Biochemist: The target is a bacterial class II aldolase/adducin N-terminal domain-containing protein: MSLKNIDRKWIEDFIEISRRIPRRGLTFGGGGGNSLRIPNADRVLIKGWEVASEDLREQDIALVDLQGNALNEVKICLEGPLHLEVLKARKDIGAVIHAHPPYSTAFGNIRPSLTEGDLKNYPFLRQAVYSSYAEPGSDDLARFVSEPFRKDGVICVFMQDHGVTVVGPDIYTAYHRLDFLEGASKAFALTALLKETKTGRR

The starting binder is a nanobody: QVQLQESGGGLVQAGGSLRLSCAASGNIFYLVVMGWYRQAPGKEREFVAAIVIDGITVYADSVKGRFTISRDNAKNTVYLQMNSLKPEDTAVYYCASILAGYWGQGTQVTVSS

Predicted complex (target, then binder):
């Protein structure tokens, strides 16, 4: 089954967001990817195997159902099982982005103590959860990341020593959440650094 | 985990220059905010300079205009160029992954008058 039966809007949005993420510095290296559930259908667009997001073309898009049955000839990316489990975790999840944003990945690895002031400045961090390390591509990673998303209101999982997974009802919302998350993580890091310079302490 | 290794310390005359290096290995996501601290005998460790992965720098007032921090992300290495050195710059200089709390072993800088 080809992408010819998929509305061009979904294909164009998938490609645009896939390329925008590395262009905006919201990932590091060639890792990561995105997935998009077609509304009112058991069909998922997901990044293909061993394709860099900045180079993604229509022929690099995998089409699967939620059980992971292939509907075209493109093999899903390494973290494809993670994407499918997250999409299945809640009905309001229509898109999943896994990425390696520098500031957010560092934030998730360090797990800083957050004051009420920090949470007032970055309230979406109340909707983020930390997950334990698991080997990239493993069933444990897919489980560790998808389980927190079963709780209503969770929009981000920080993946220890790996990256982040962010969700949205659509791919643009997921992208904007990733962008806000990285901006907040950077602001947090710079604020902490500036406080360090004022006290003169380690 | 991250390991930090300083080099480039030594003895230098007042007014002279030294360049310190800090080679980092391990998980690069702990290297987002890197910097230098120093500790003189009988004093508390104090902040010198920091650099963020995208190049933003911050300096202590006592070193502004004399010291320059830089980084080479391809080599995971941070540098501290120290010019116009003064005897009060004498200290053990430590490389740090500041927010993550990793420290190097330190390198001695001694500035003679």

Where do they meet?

Structural biologist: Numbering each chain sequentially, without an antibody scheme, the binder's CDR1 lies against the target's helical residues from P102 to I110 and loop residues such as F28 and D161. CDR2 reaches target Y103, K186 and L193, while CDR3 and the framework add nearby contacts. All structures and binding effects here are computed, and would take experiments to confirm. We compare each mutant with the reference, the best design so far.

Biochemist: Is predicted binding lower or higher after Y30F, V32Y and I56L?

Structural biologist: Lower, so the start remains the reference. Y30F removes a hydroxyl from a residue that hydrogen-bonds to target Q160 and D161, V32Y adds bulk against target Y103 and A106, and I56L alters a marginal contact. The mutant cannot be placed reliably, and no single replacement can be blamed.

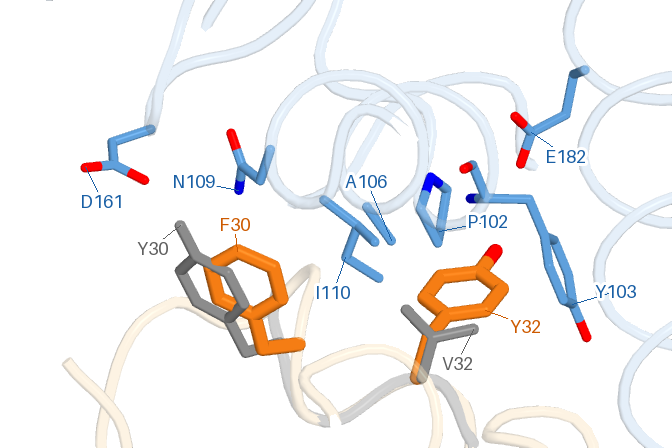
V32Y and Y30F overlaid on the reference pose near target Y103, A106 and D161, with old side chains gray, new ones orange and target residues blue. Each close-up shows one of several predicted models, with close polar atoms joined by dashes; the text follows the consensus of the predictions, so the two can differ.

Biochemist: What's the binding outcome of A50R?

Structural biologist: A predicted reduction. In CDR2, the small A50 rests against target L193. Arginine yields no dependable arrangement, plausibly because a long, charged side chain suits that hydrophobic spot poorly.

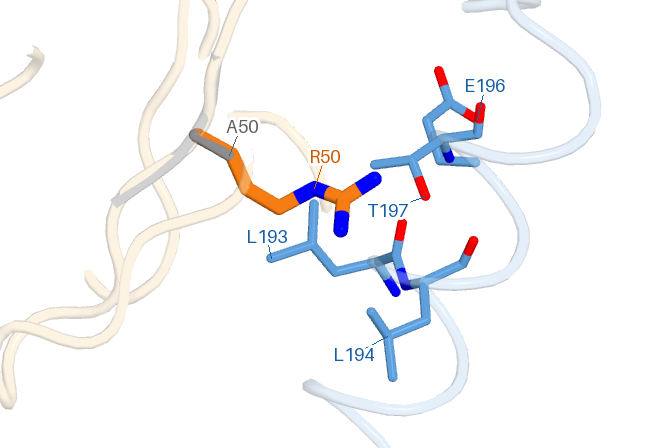
A50R overlaid on the reference pose beside target L193, L194, E196 and T197.

Biochemist: Do N27S and A50S leave binding increased, decreased or unchanged?

Structural biologist: Decreased, in the prediction, with the binding geometry uncertain. The shorter serine may miss N27's hydrogen bond to target D161, and A50S puts a polar group beside target L193. Either could matter.

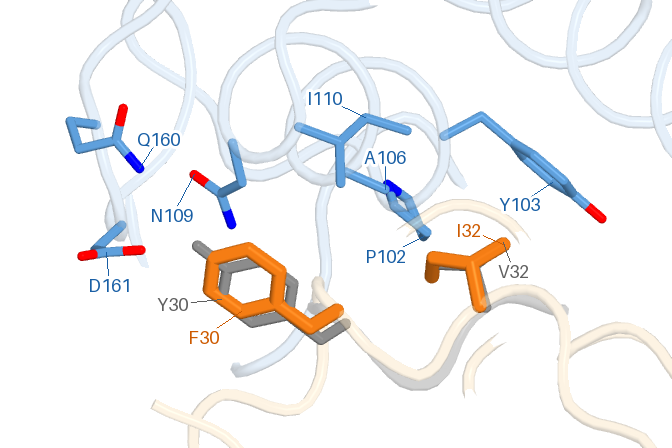
Y30F and V32I near target Y103, A106, Q160 and D161.

Biochemist: To take those in their proper order, Y30F, V32I and V52I come before that serine pair. How would you classify their effect?

Structural biologist: Predicted binding is decreased, with no trustworthy placement. Binder position 30 again loses its hydroxyl, while both valines grow: V32 against target Y103 and A106, and V52 at the fringe of target Y103, L190 and L193. Lost hydrogen bonding or crowding could be responsible.

Biochemist: And the verdict on N27S with A50S, against that same reference?

Structural biologist: Unfavorable: weaker predicted binding, so the starting design is still the reference.

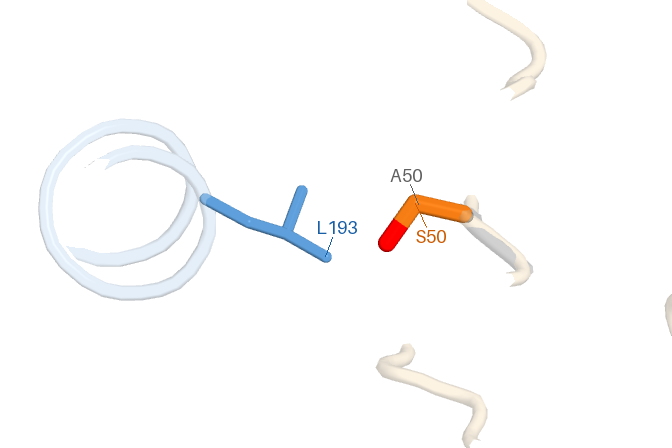
A50S overlaid on the reference pose beside target L193.

Biochemist: Is binding lower or higher after V52T?

Structural biologist: Much higher, as modelled, and this becomes the reference. Where valine only grazes the target, the similarly sized threonine hydrogen-bonds to target Y103. Binder D54 also settles against that ring, though I53 loses target P102. The likely benefit is a polar partner for the tyrosine without extra bulk.

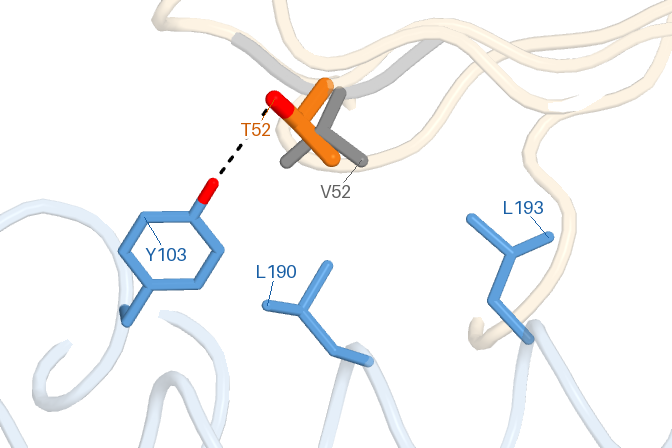
V52T beside target Y103, L190 and L193.

Biochemist: What's the outcome of Y30A?

Structural biologist: A reduction in expected binding. The reference's Y30 lies against target N109 and I110 and hydrogen-bonds to D161, whereas alanine holds no lasting contact, presumably being too short. Binder I53 regains target P102, apparently without compensating.

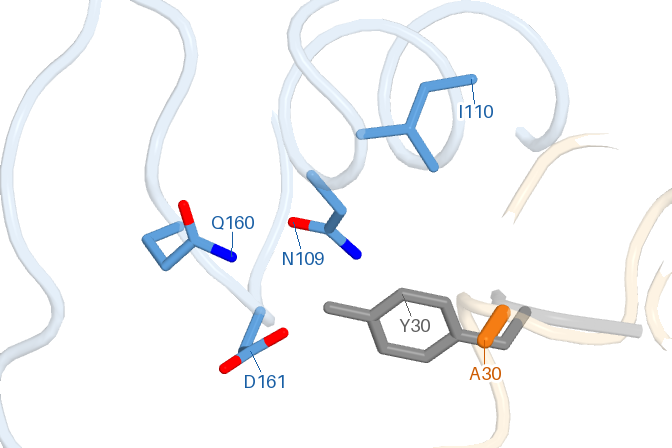
Y30A beside target N109, I110, Q160 and D161.

Biochemist: How would you classify the effect of V32S?

Structural biologist: Predicted binding is sharply decreased. Binder V32 nestles against target Y103 and A106, and with serine no convincing complex emerges. This lone replacement suggests that valine's nonpolar contact matters greatly.

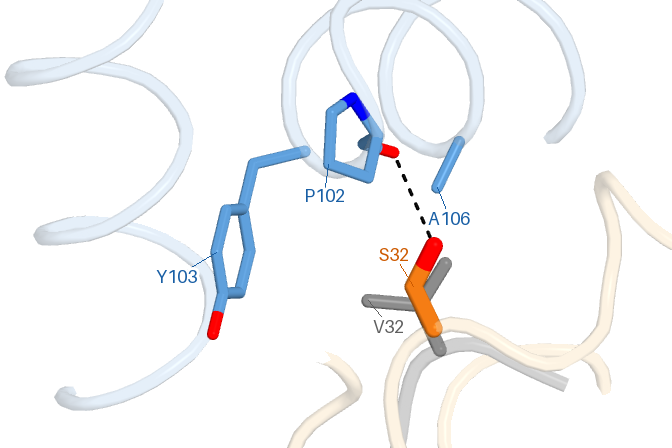
V32S beside target P102, Y103 and A106.

Biochemist: What's the verdict on Y30G, V32N and A100R?

Structural biologist: Unfavorable: far weaker predicted binding. Glycine removes the Y30 ring, asparagine makes position 32 polar, and arginine adds charge where CDR3's A100 meets target I110. The mutant's position is unresolved. The result fits the earlier losses at 30 and 32, but says little about arginine alone.

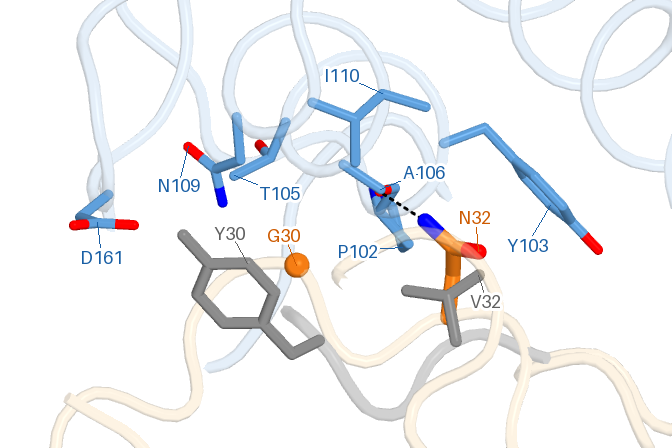
V32N and Y30G near target Y103, A106, N109 and D161.

Biochemist: Is binding lower or higher after F29H and I53Y?

Structural biologist: Lower, by prediction. Binder F29 touches target F28, P102 and T105; histidine keeps T105 and trades the others for D161. Tyrosine at 53 retains isoleucine's contact with target F28 and adds P102, while framework F47 loses target L193. These exchanges don't single out a cause.

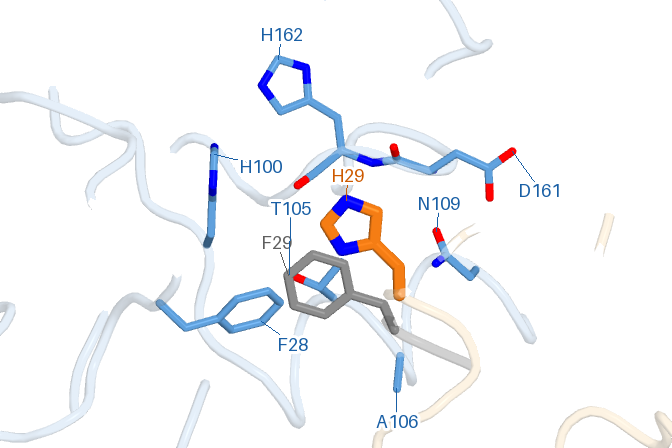
F29H near target F28, T105, D161 and H162.

Biochemist: What's the outcome of I53M, D54T and L99G?

Structural biologist: A large predicted reduction. M53 still meets target F28. T54 keeps the hydrogen bond to target Y103 but loses aspartate's packing there and its salt bridge to K186. G99 gives up target A189 and only brushes I110. Elsewhere, binder F29 and Y30 gain contacts while N27, V32 and F47 lose some. The missing salt bridge is a plausible contributor, though it isn't isolated.

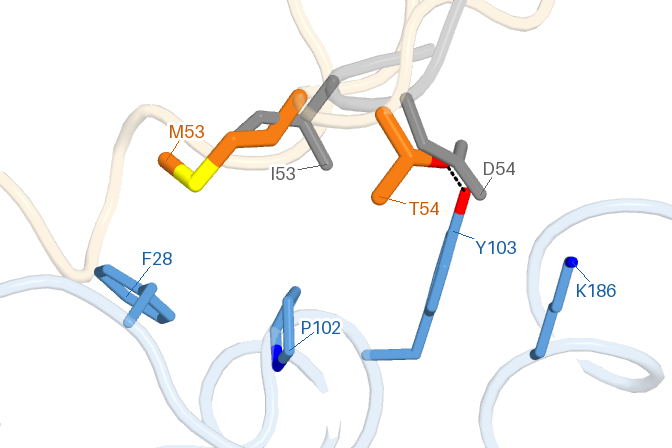
D54T and I53M near target F28, P102, Y103 and K186.

Biochemist: Do F29S, L99K and A100S leave binding increased, decreased or unchanged?

Structural biologist: Increased, as computed, and they join V52T in the reference. S29 exchanges phenylalanine's nonpolar contacts for a hydrogen bond to target N109. K99 leaves target A189, lies along I110 and forms a salt bridge with E196, which suits lysine's greasy stem and charged tip. S100 largely relinquishes I110. Binder N27 now bonds to the backbone of target D161, and binder Y30 and T52 gain packing against D161 and Y103, respectively. The credit belongs to the set.

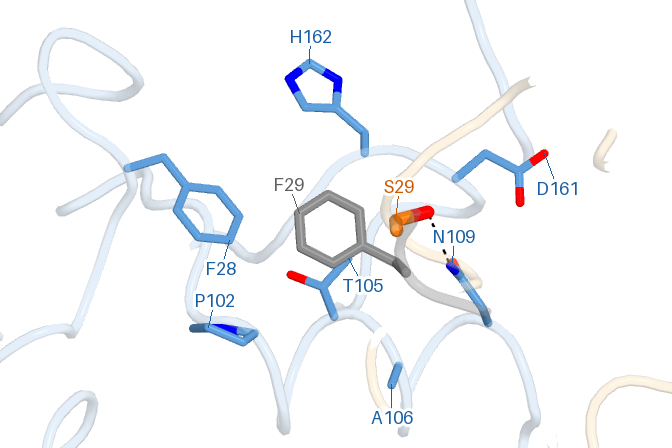
F29S near target F28, P102, T105 and N109.

Biochemist: What's the verdict on V58L?

Structural biologist: Unfavorable: weaker modelled binding. This CDR2 leucine keeps valine's contacts with target L193 and T197 and even reaches L194, so the contacts don't explain the loss.

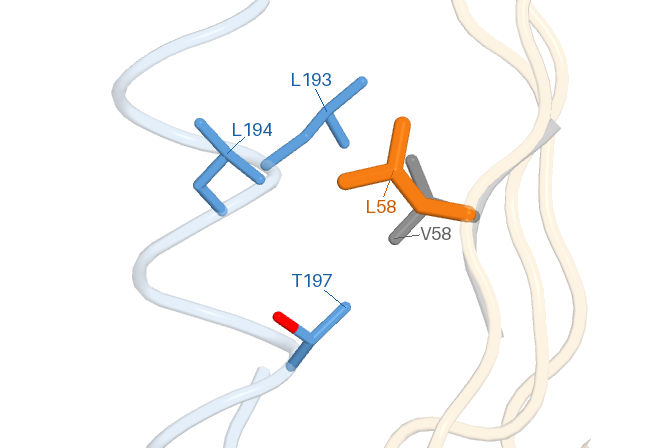
V58L beside target L193, L194 and T197.

Biochemist: Is binding lower or higher after D54K and I98L?

Structural biologist: Far lower, in the prediction, with no reliable bound arrangement. D54K puts a positive charge where aspartate pairs with target K186 and bonds to Y103, so repulsion is a reasonable suspect. However, I98L also reshapes a CDR3 contact with target L193.

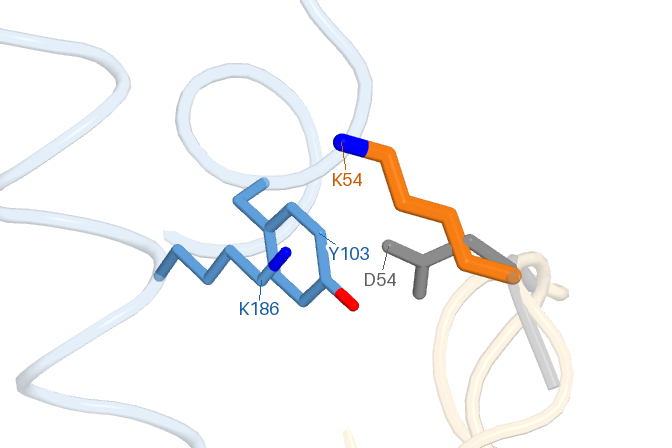
D54K overlaid on the reference pose beside target Y103 and K186.

Biochemist: What's the outcome of V32K, V58W and I98W?

Structural biologist: A steep predicted reduction, and the complex is ill defined. Lysine brings charge to valine's seat against target P102, Y103 and A106, while both tryptophans replace smaller residues touching target L193. Buried charge and crowding may each contribute.

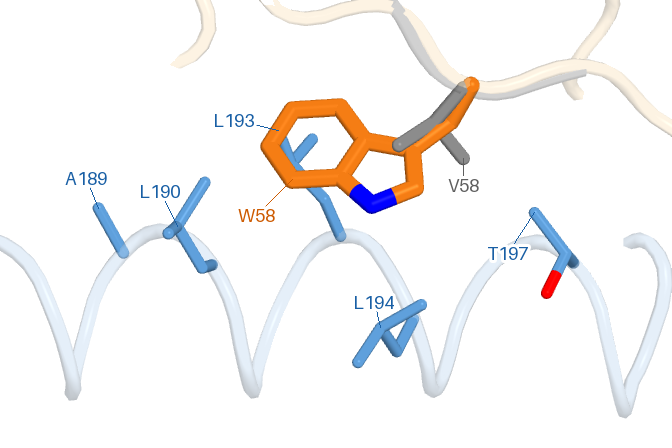
V58W overlaid on the reference pose near target L190, L193, L194 and T197.

Biochemist: How would you classify I28P with L31N?

Structural biologist: Predicted binding is increased, making this the reference. Neither CDR1 position holds a steady target contact before or after, so direct contacts offer no explanation. Proline might stiffen the loop and asparagine might suit solvent better than leucine, but that is conjecture.

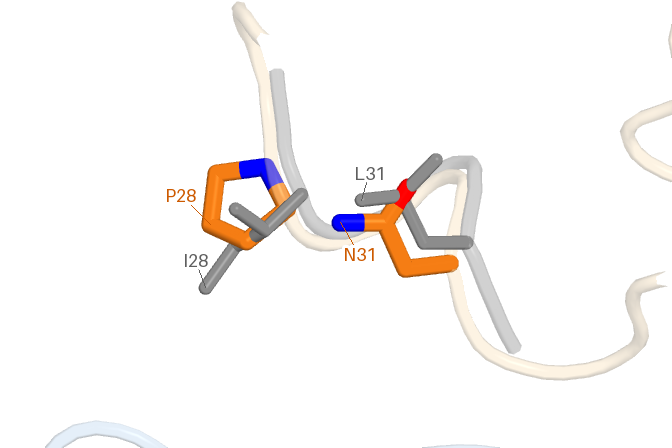
I28P and L31N, with no target residue close enough to draw.

Biochemist: Which design comes out best overall?

Structural biologist: That one, carrying I28P, F29S, L31N, V52T, L99K and A100S. It has a confidently modelled interface and is predicted to bind far better than the start: QVQLQESGGGLVQAGGSLRLSCAASGNPSYNVVMGWYRQAPGKEREFVAAITIDGITVYADSVKGRFTISRDNAKNTVYLQMNSLKPEDTAVYYCASIKSGYWGQGTQVTVSS

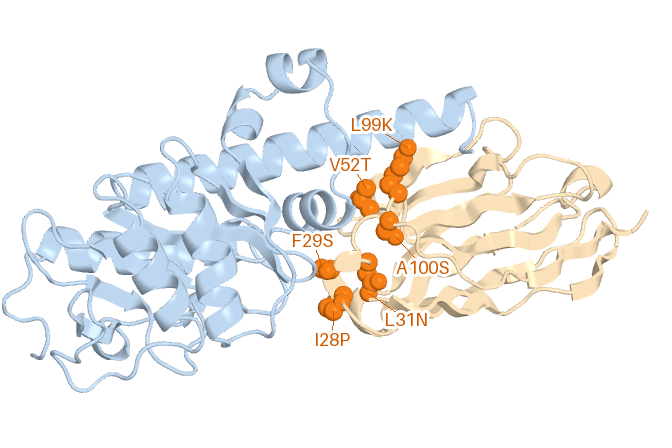
The whole final complex, with the target pale blue, the binder pale orange and side chains that differ from the start as orange spheres.

Biochemist: So what does this target want from a binder?

Structural biologist: The predictions favor surrounding target Y103 with a compact, nonpolar V32, a hydrogen-bonding T52, which is the clearest individual gain, and an acidic D54 that also pairs with target K186. They favor tyrosine at binder position 30, against target N109 and D161. As part of a set, they also favor S29 bonding to target N109 and K99 pairing with E196.

Around target L193, the preferred designs keep the binder's aliphatic V33, A50, V58 and I98. The predictions argue against arginine at 50, leucine at 58, a polar residue at 32 and stripping the ring from 30. Mutants that give up the acid at 54 or introduce tryptophans near L193 also fare badly, though always with other replacements alongside.